# Fitting a nanobody to an acidic patch on a carrier domain

An acidic protein surface poses a chemical problem. Its carboxylates are well solvated, so a binder that covers them has to replace the displaced water with hydrogen bonds or opposite charges, while also fitting the nonpolar groups between them. The target here, a carrier domain-containing protein from Pseudomonadota, presented such a site to a 113-residue nanobody.

Target sequence: MSARELWLKQALSELLEVDAAQISVTQTFAEQGVDSLIGLRLTRKLEDALGVEVDLEWLFDHPSIHALAQFLDSRFGALDATPSRMDHQRRIDA

Starting nanobody: EVQLVESGGGVVQPGGSLRLSCVASRIILGLNIVAWYRQTPGNQRDWLATISRSGGTMYADSVKGRFTVSRDNAKNTVYLQMNSLRPEDTALYYCRDLKNGYWGQGTLVTVSS

Predicted structure:
Amino acid sequence: MSARELWLKQALSELLEVDAAQISVTQTFAEQGVDSLIGLRLTRKLEDALGVEVDLEWLFDHPSIHALAQFLDSRFGALDATPSRMDHQRRIDA
Amino acid sequence: EVQLVESGGGVVQPGGSLRLSCVASRIILGLNIVAWYRQTPGNQRDWLATISRSGGTMYADSVKGRFTVSRDNAKNTVYLQMNSLRPEDTALYYCRDLKNGYWGQGTLVTVSS
């Protein structure tokens, strides 16, 4: 499981109020109960973490944790498992 | 321990309708995020629809417009209304409580002339 997948899994566990063990990285967001409200909240968490605007469409185009993580890694680079992973990904534009 | 019970399956002609029910066997647990699946022999379970705690609904493309998921919190029950049924809808239908991971035992739907 990539660091990006783990981050997304933990974020969804929090938003859905479901144990992380119940969150699948391969089943779709829709299957797991991510409605438009939860989807919007996930995009806001991603915006905060990435420091860029996140389009809700990304969740539809990449509709699982695995697919979305691959997309985010391809666009923003893979998260490093080392302690310095926060240098650029957490910047918030005003 | 059985936590969910599906009912309402049966035999119906093509174009017909059925309404399935999913009830928690222990009312204390309550139903949370509930999803419906179906399975034919030799295949994986296919997701059909999910209903959130707040009543938001999501559907697989294969059933969108024909199936409707709903809930009645007073009865601790989730429903799957199946309209315009086709022979390919013949399957064993399951509900699942996604918060707790519980499955029902399934109810059989047969669509045949």

All structures and binding outcomes described here came from computational prediction, not from measurement. Residues are numbered sequentially along each chain, without an antibody numbering scheme.

In the starting model, the nanobody's framework residue Y37 hydrogen-bonded to target E31, and W47 rested against target A30 and E31. Among its binding loops, CDR1 placed I33 on target L16, CDR2 contributed T50, R53 and M58, and CDR3 added L98 and K99. Each step mutated the baseline, meaning the best design so far, and was compared with it.

## CDR1, CDR2 and the rim of the site

Step 1 combined I33L in CDR1 with N100Y in CDR3 and was predicted to be damaging. I33 had leaned on target L16, while N100 only grazed target Q22. Leucine moves the side-chain branch outward and tyrosine adds a large ring, so either could have disturbed the fit. The variant could not be placed reliably, leaving its new contacts unknown, and the starting design remained the baseline.

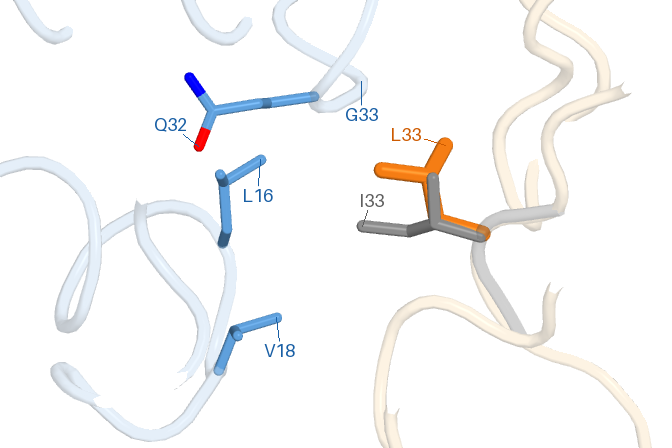
I33L is overlaid on the baseline pose near target L16, V18, Q32 and G33, with the old side chain gray, the new one orange and target residues blue. Only one of the repeated predictions is pictured each time, with dashes for its possible hydrogen bonds; only those that persist from model to model count as bonds in the text.

With G56A in CDR2 and N100R in step 2, the modelled interface deteriorated. G56 had only brushed target D35, and N100 was similarly marginal at target Q22. Such light contacts did not explain the result, and no dependable pose emerged to clarify it. The pair was set aside.

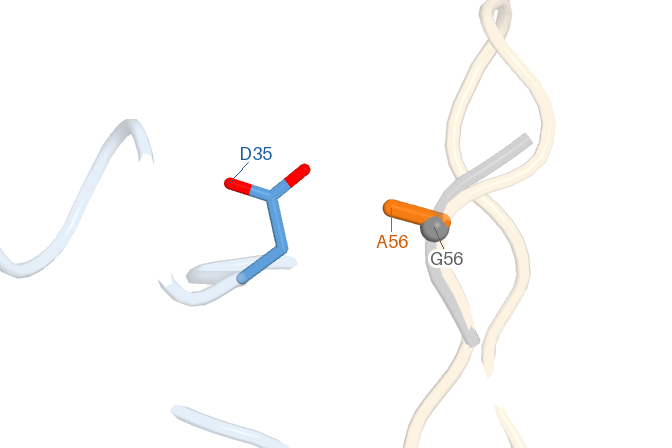
G56A is shown on the baseline pose beside target D35.

Step 3 introduced S52P in CDR2 and R96I in CDR3, a combination predicted to be damaging. The original residues had lightly touched target D35 and Q22, respectively. Both replacements removed hydrogen-bond donors facing polar partners, which may have mattered, although the variant's position was too uncertain to tell. Neither was kept.

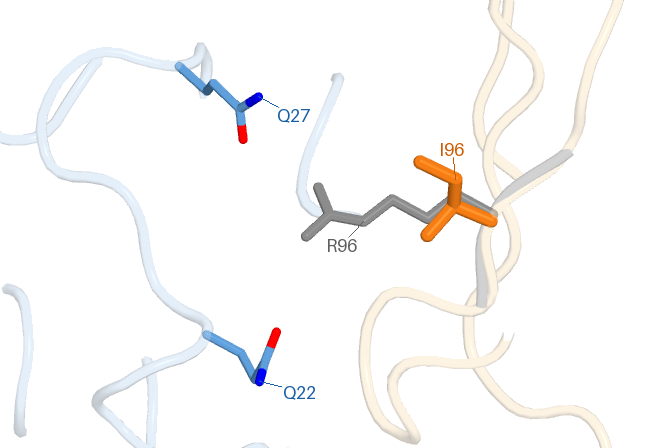
R96I is superimposed on the baseline pose near target Q22 and Q27.

In step 4, CDR2 received T50P and R53K, and the modelled interface deteriorated. T50 had hydrogen-bonded to the backbone of target E31, and R53 had formed a salt bridge with target E17. Proline cannot donate a hydrogen bond, while lysine keeps the charge but lacks arginine's broad guanidinium group. Either might explain why no clear binding mode remained, and the baseline stood.

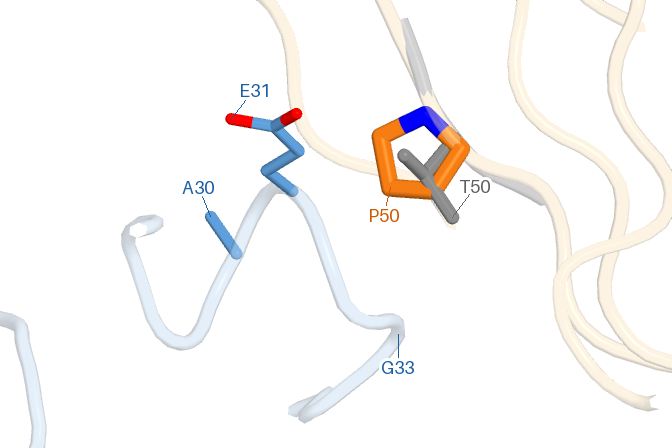
T50P is laid onto the baseline pose with target A30, E31 and G33.

Step 5 paired I33L with N100D and was predicted to be damaging. The contacts at stake were again those with target L16 and Q22. Aspartate brought negative charge toward an acidic surface, so repulsion was plausible. With no trustworthy pose, its effect could not be separated from the leucine's, and both were dropped.

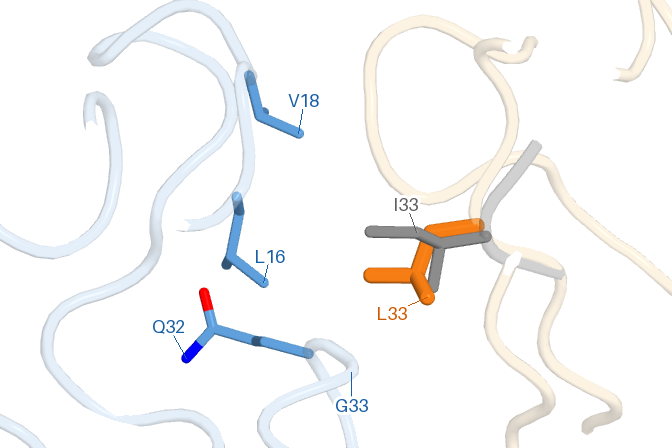
I33L appears on the baseline pose among target L16, V18, Q32 and G33.

## CDR3 and the edges of the other loops

Step 6 brought together G30S in CDR1 with L98H and N100R in CDR3, and the modelled interface improved. L98 had packed against target Q32, whereas H98 lightly touched target V18, Q22 and E31. R100 reached loosely toward target D19 as well as Q22. Binder position 30 made no consistent contact before or after.

The firmer gains lay elsewhere: I33 met target G33, S54 hydrogen-bonded to target D35, and the K99 backbone bonded to that of target D19. A more polar, more positive CDR3 may have settled better on the acidic surface. N100R had also been in the unfavorable pair of step 2, a reminder that a combination's result cannot be assigned to each member. All three mutations entered the baseline.

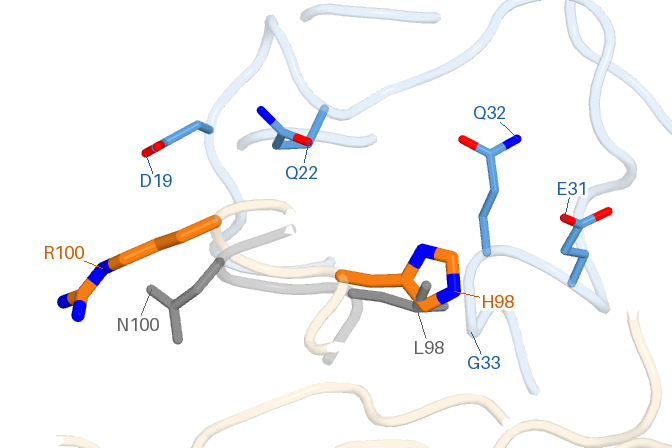
L98H and N100R are shown with target D19, Q22, E31, Q32 and G33.

Step 7, N32S in CDR1 with G56A, was predicted to be advantageous. Binder position 32 had no persistent target contact in either form, A56 grazed target D35 as glycine had, and M58 lost its packing against that aspartate. The contacts therefore did not explain the gain, though a change in loop conformation was possible. Both mutations were carried forward.

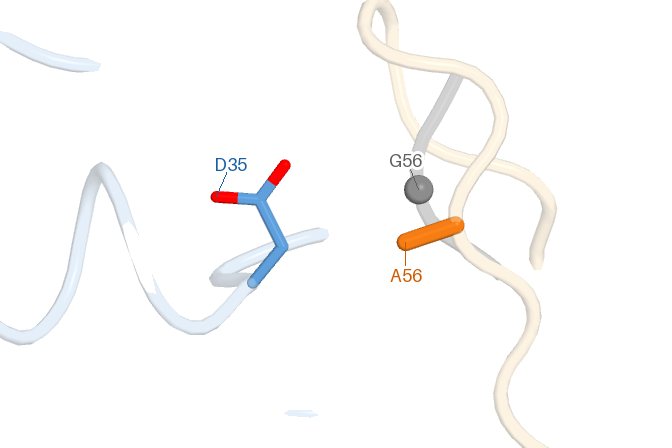
G56A is shown next to target D35.

## Around target D35 and the neighboring nonpolar patch

After I33L and the CDR2 mutation S54G in step 8, the modelled interface deteriorated sharply. I33 had fitted against target L16 and G33, and S54 had hydrogen-bonded to target D35. Glycine removed the hydroxyl and may have loosened the loop. The variant had no reliable placement and was discarded. Leucine at binder position 33 had now appeared in three unfavorable variants, but never alone.

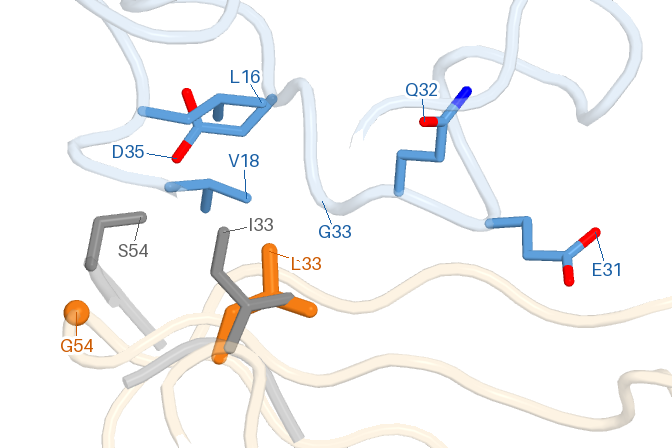
I33L and S54G are overlaid on the baseline pose near target L16, V18, G33 and D35.

Step 9 combined S54R, R96A and R100G and was predicted to be severely damaging. In the baseline, S54 bonded to target D35, R96 by now hydrogen-bonded to target Q22, and R100 skimmed that glutamine. The mutations stripped two positive side chains from CDR3 and put a long one in place of a compact CDR2 donor. Both loops may have lost their footing, as no convincing pose was found. The baseline was retained.

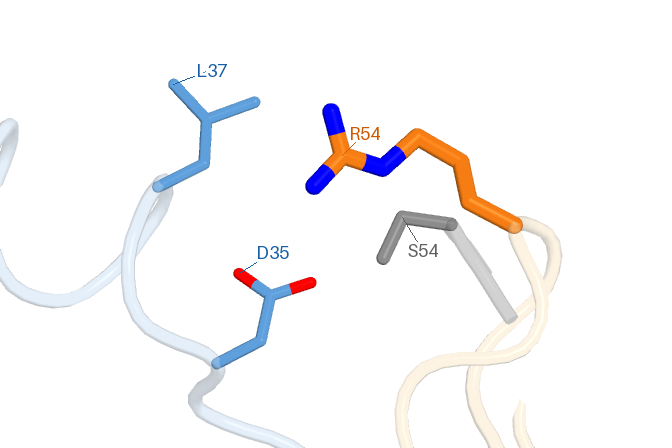
S54R is placed on the baseline pose beside target D35 and L37.

Step 10 tried S54R with R100L, and the modelled interface deteriorated greatly. R96, the hydrogen-bonding partner of target Q22, was left intact, yet the complex was again poorly defined. Arginine might seem a natural match for target D35, but it may have been too long for a gap that serine already spanned. Losing the charge of R100 was another possible cause. The pair was rejected.

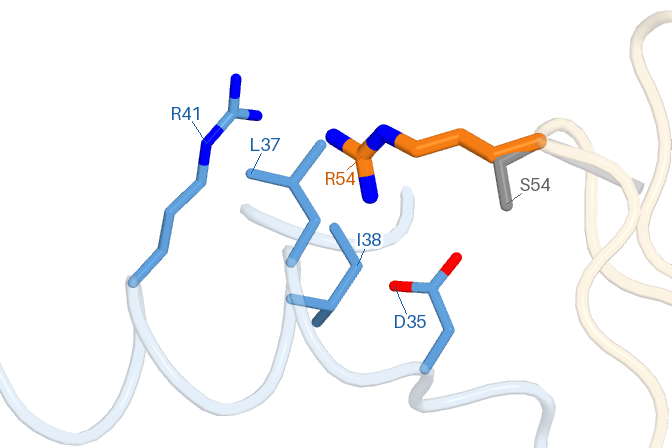
S54R is drawn on the baseline pose with target D35, L37, I38 and R41.

The CDR2 mutations T50L and S52T, in step 11, were predicted to be strongly damaging. T50 had bonded to the backbone of target E31, and S52 now both packed against and hydrogen-bonded to target D35. Leucine has no hydroxyl, while threonine keeps one but adds a methyl group that could crowd a close contact. No secure pose distinguished these explanations, and neither mutation was adopted.

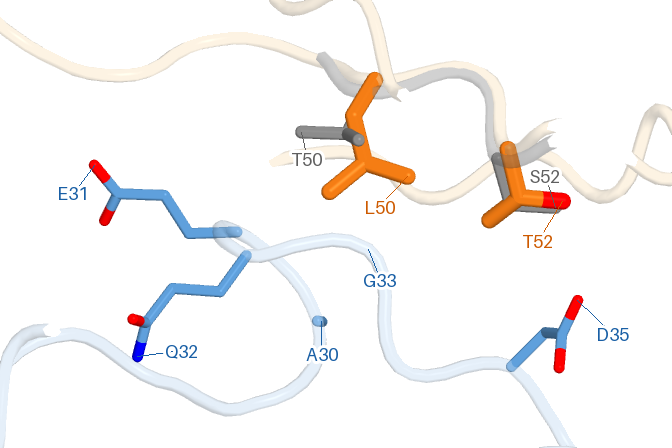
T50L and S52T are superimposed on the baseline pose near target A30, E31, G33 and D35.

Step 12 made I33S in CDR1 and K99Y in CDR3, and the modelled interface deteriorated badly. I33 had covered target L16 and G33, while K99 lay along target E17 and V18 and made a backbone bond with target D19. Serine offered less nonpolar surface, and tyrosine replaced a flexible cation with a neutral ring beside a glutamate. Either could account for the loss of a well-defined pose. The baseline stayed unchanged.

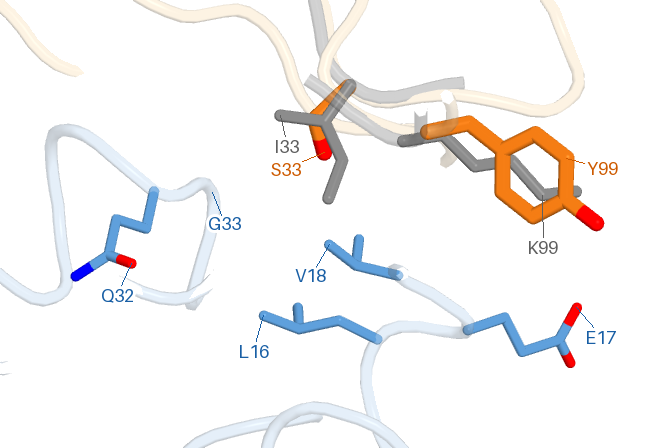
K99Y and I33S are laid onto the baseline pose with target L16, E17, V18 and G33.

In step 13, S52D and M58P in CDR2 were predicted to be highly damaging. S52 had hydrogen-bonded to target D35, and M58 had rested on target A30 and G33. Aspartate would probably set two carboxylates against each other, while proline lacks methionine's reach and restricts the backbone. The new contacts could not be established, and the variant was dropped.

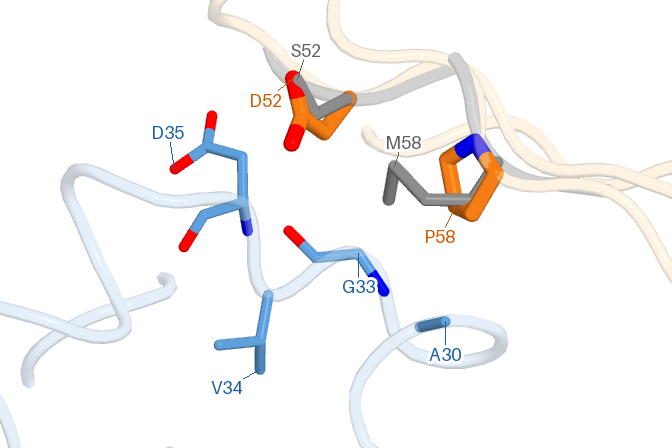
M58P and S52D appear on the baseline pose beside target A30, G33, V34 and D35.

When step 14 paired S52D with R100P, the modelled interface deteriorated steeply. R100 had only brushed target Q22, so replacing the serine bonded to target D35 with a like charge was the more obvious suspect. Proline could also have distorted CDR3, however, and the uncertain pose left both possibilities open. Neither mutation was retained.

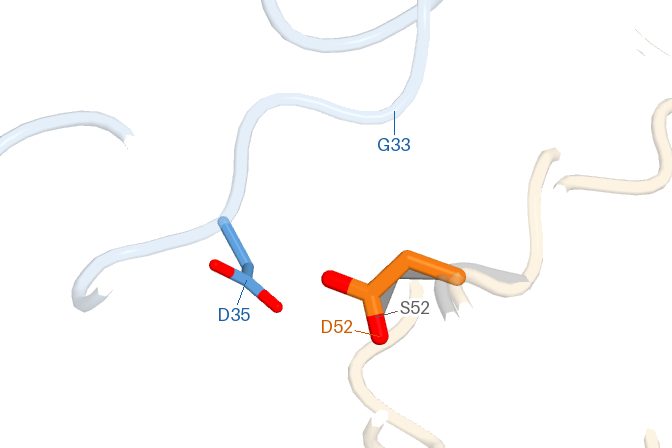
S52D is overlaid on the baseline pose near target G33 and D35.

## The target loop from E17 to D19

Step 15 introduced I33P in CDR1 and K99R in CDR3 and was predicted to be strongly advantageous. P33 packed against target V18 in place of L16 and kept the contact with target G33. R99 preserved lysine's packing on target V18 and its backbone bond with target D19, but now hydrogen-bonded to the backbone of target E17, a residue lysine had only lain against. Next door, R100 gained a salt bridge with target D19.

Proline's compact ring may have supplied nonpolar contact while stiffening CDR1, and arginine offers more hydrogen-bonding options than lysine at the same charge. Neither mutation was tested alone, so the credit belonged to the pair, which joined the baseline.

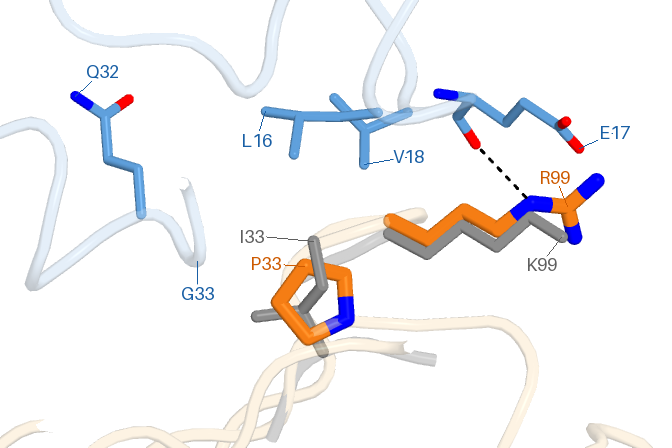
K99R and I33P are shown with target L16, E17, V18, Q32 and G33.

## The CDR2 serines and the flanks of CDR3

Step 16 combined S52R in CDR2 with R99W and G101N in CDR3, and the modelled interface deteriorated sharply. S52 had bonded to target D35, R99 had engaged target E17, V18 and D19, and G101 had grazed target Q22. Arginine may have overfilled the serine's space, tryptophan removed a positive charge, and asparagine reduced backbone freedom. The variant lacked a credible pose and was set aside.

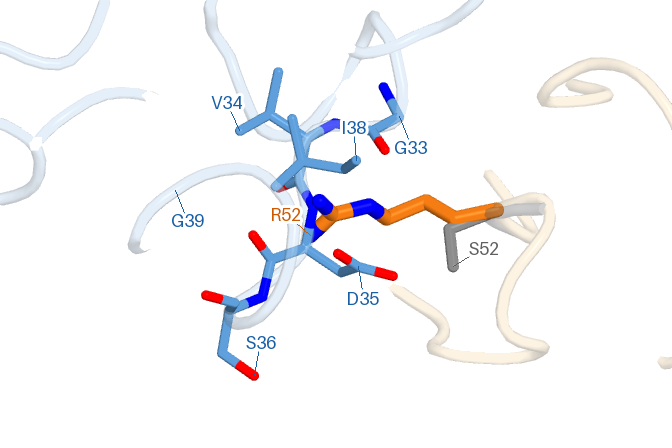
S52R is superimposed on the baseline pose near target G33, V34, D35 and S36.

S52V and S54Y, tested in step 17, were predicted to be severely damaging. Both serines had hydrogen-bonded to target D35. Valine's side chain cannot do so, and tyrosine holds its hydroxyl much farther from the backbone. The close fit around the carboxylate was probably lost, although no reliable pose showed this. The serines stayed.

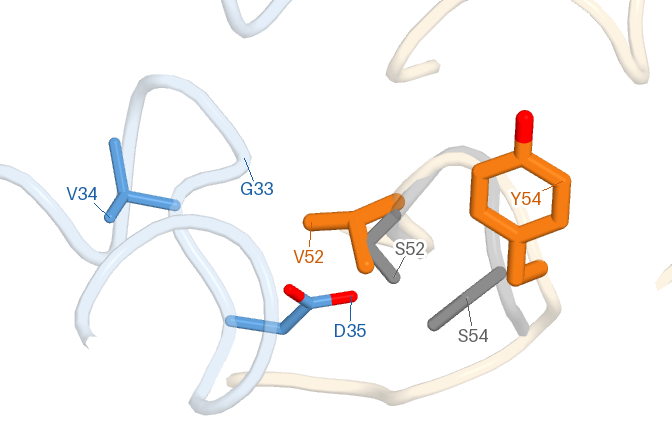
S52V and S54Y are drawn on the baseline pose with target G33, V34 and D35.

Step 18 placed R96Y and G101I in CDR3, and the modelled interface deteriorated greatly. R96 had hydrogen-bonded to target Q22, with G101 just touching the same residue. An aromatic ring and a branched side chain may have crowded this polar edge while removing a flexible donor. The variant could not be positioned with confidence, and the baseline held.

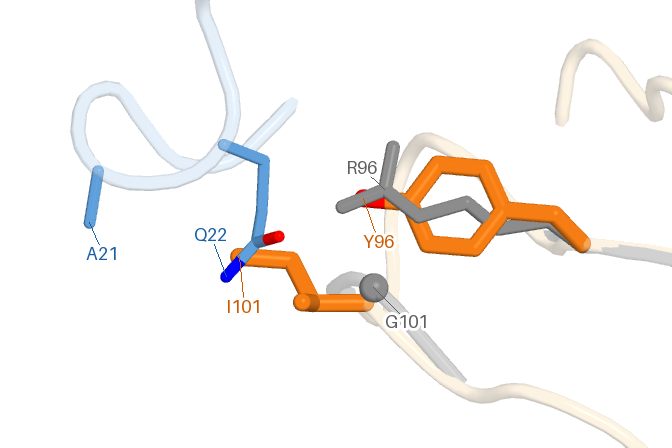
R96Y and G101I are laid onto the baseline pose beside target A21 and Q22.

## The whole interface

The best design was the one from step 15, carrying G30S, N32S, I33P, G56A, L98H, K99R and N100R. Its interface was modelled with confidence and was predicted to be far better than that of the starting nanobody.

Final nanobody: EVQLVESGGGVVQPGGSLRLSCVASRIILSLSPVAWYRQTPGNQRDWLATISRSGATMYADSVKGRFTVSRDNAKNTVYLQMNSLRPEDTALYYCRDHRRGYWGQGTLVTVSS

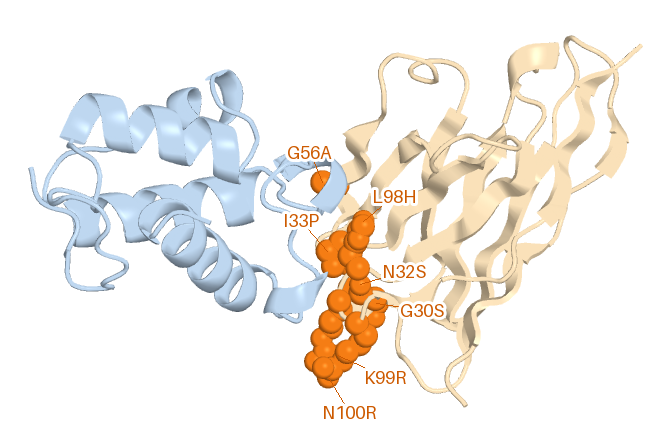
The whole final complex is shown with the target pale blue, the nanobody pale orange and the side chains that differ from the start as orange spheres.

The predictions favored a binder that gave the site's acidic residues suitably sized partners. Binder R53 and R100 formed salt bridges with target E17 and D19, while the small hydroxyl side chains of S52 and S54 met target D35, with A56 packed alongside. Target E31 was hydrogen-bonded by Y37 and, through its backbone, by T50 and H98. Long donors suited CDR3, where R99 engaged the backbone of the target's E17 to D19 loop and R96 reached target Q22. Nonpolar packing came from compact P33 on target V18 and G33, and from W47 and M58 around target A30.

The predictions disfavored combinations that replaced either serine at binder positions 52 and 54, removed the donors at 50 or 96, put leucine or serine at 33, or placed an aromatic ring at 99. Because mutations always came in groups, these warnings apply most securely to the combinations tested. Positive charge was not favored everywhere on this acidic site: the preferred design used arginines along the target's E17 to D19 loop and kept short, neutral donors beside target D35.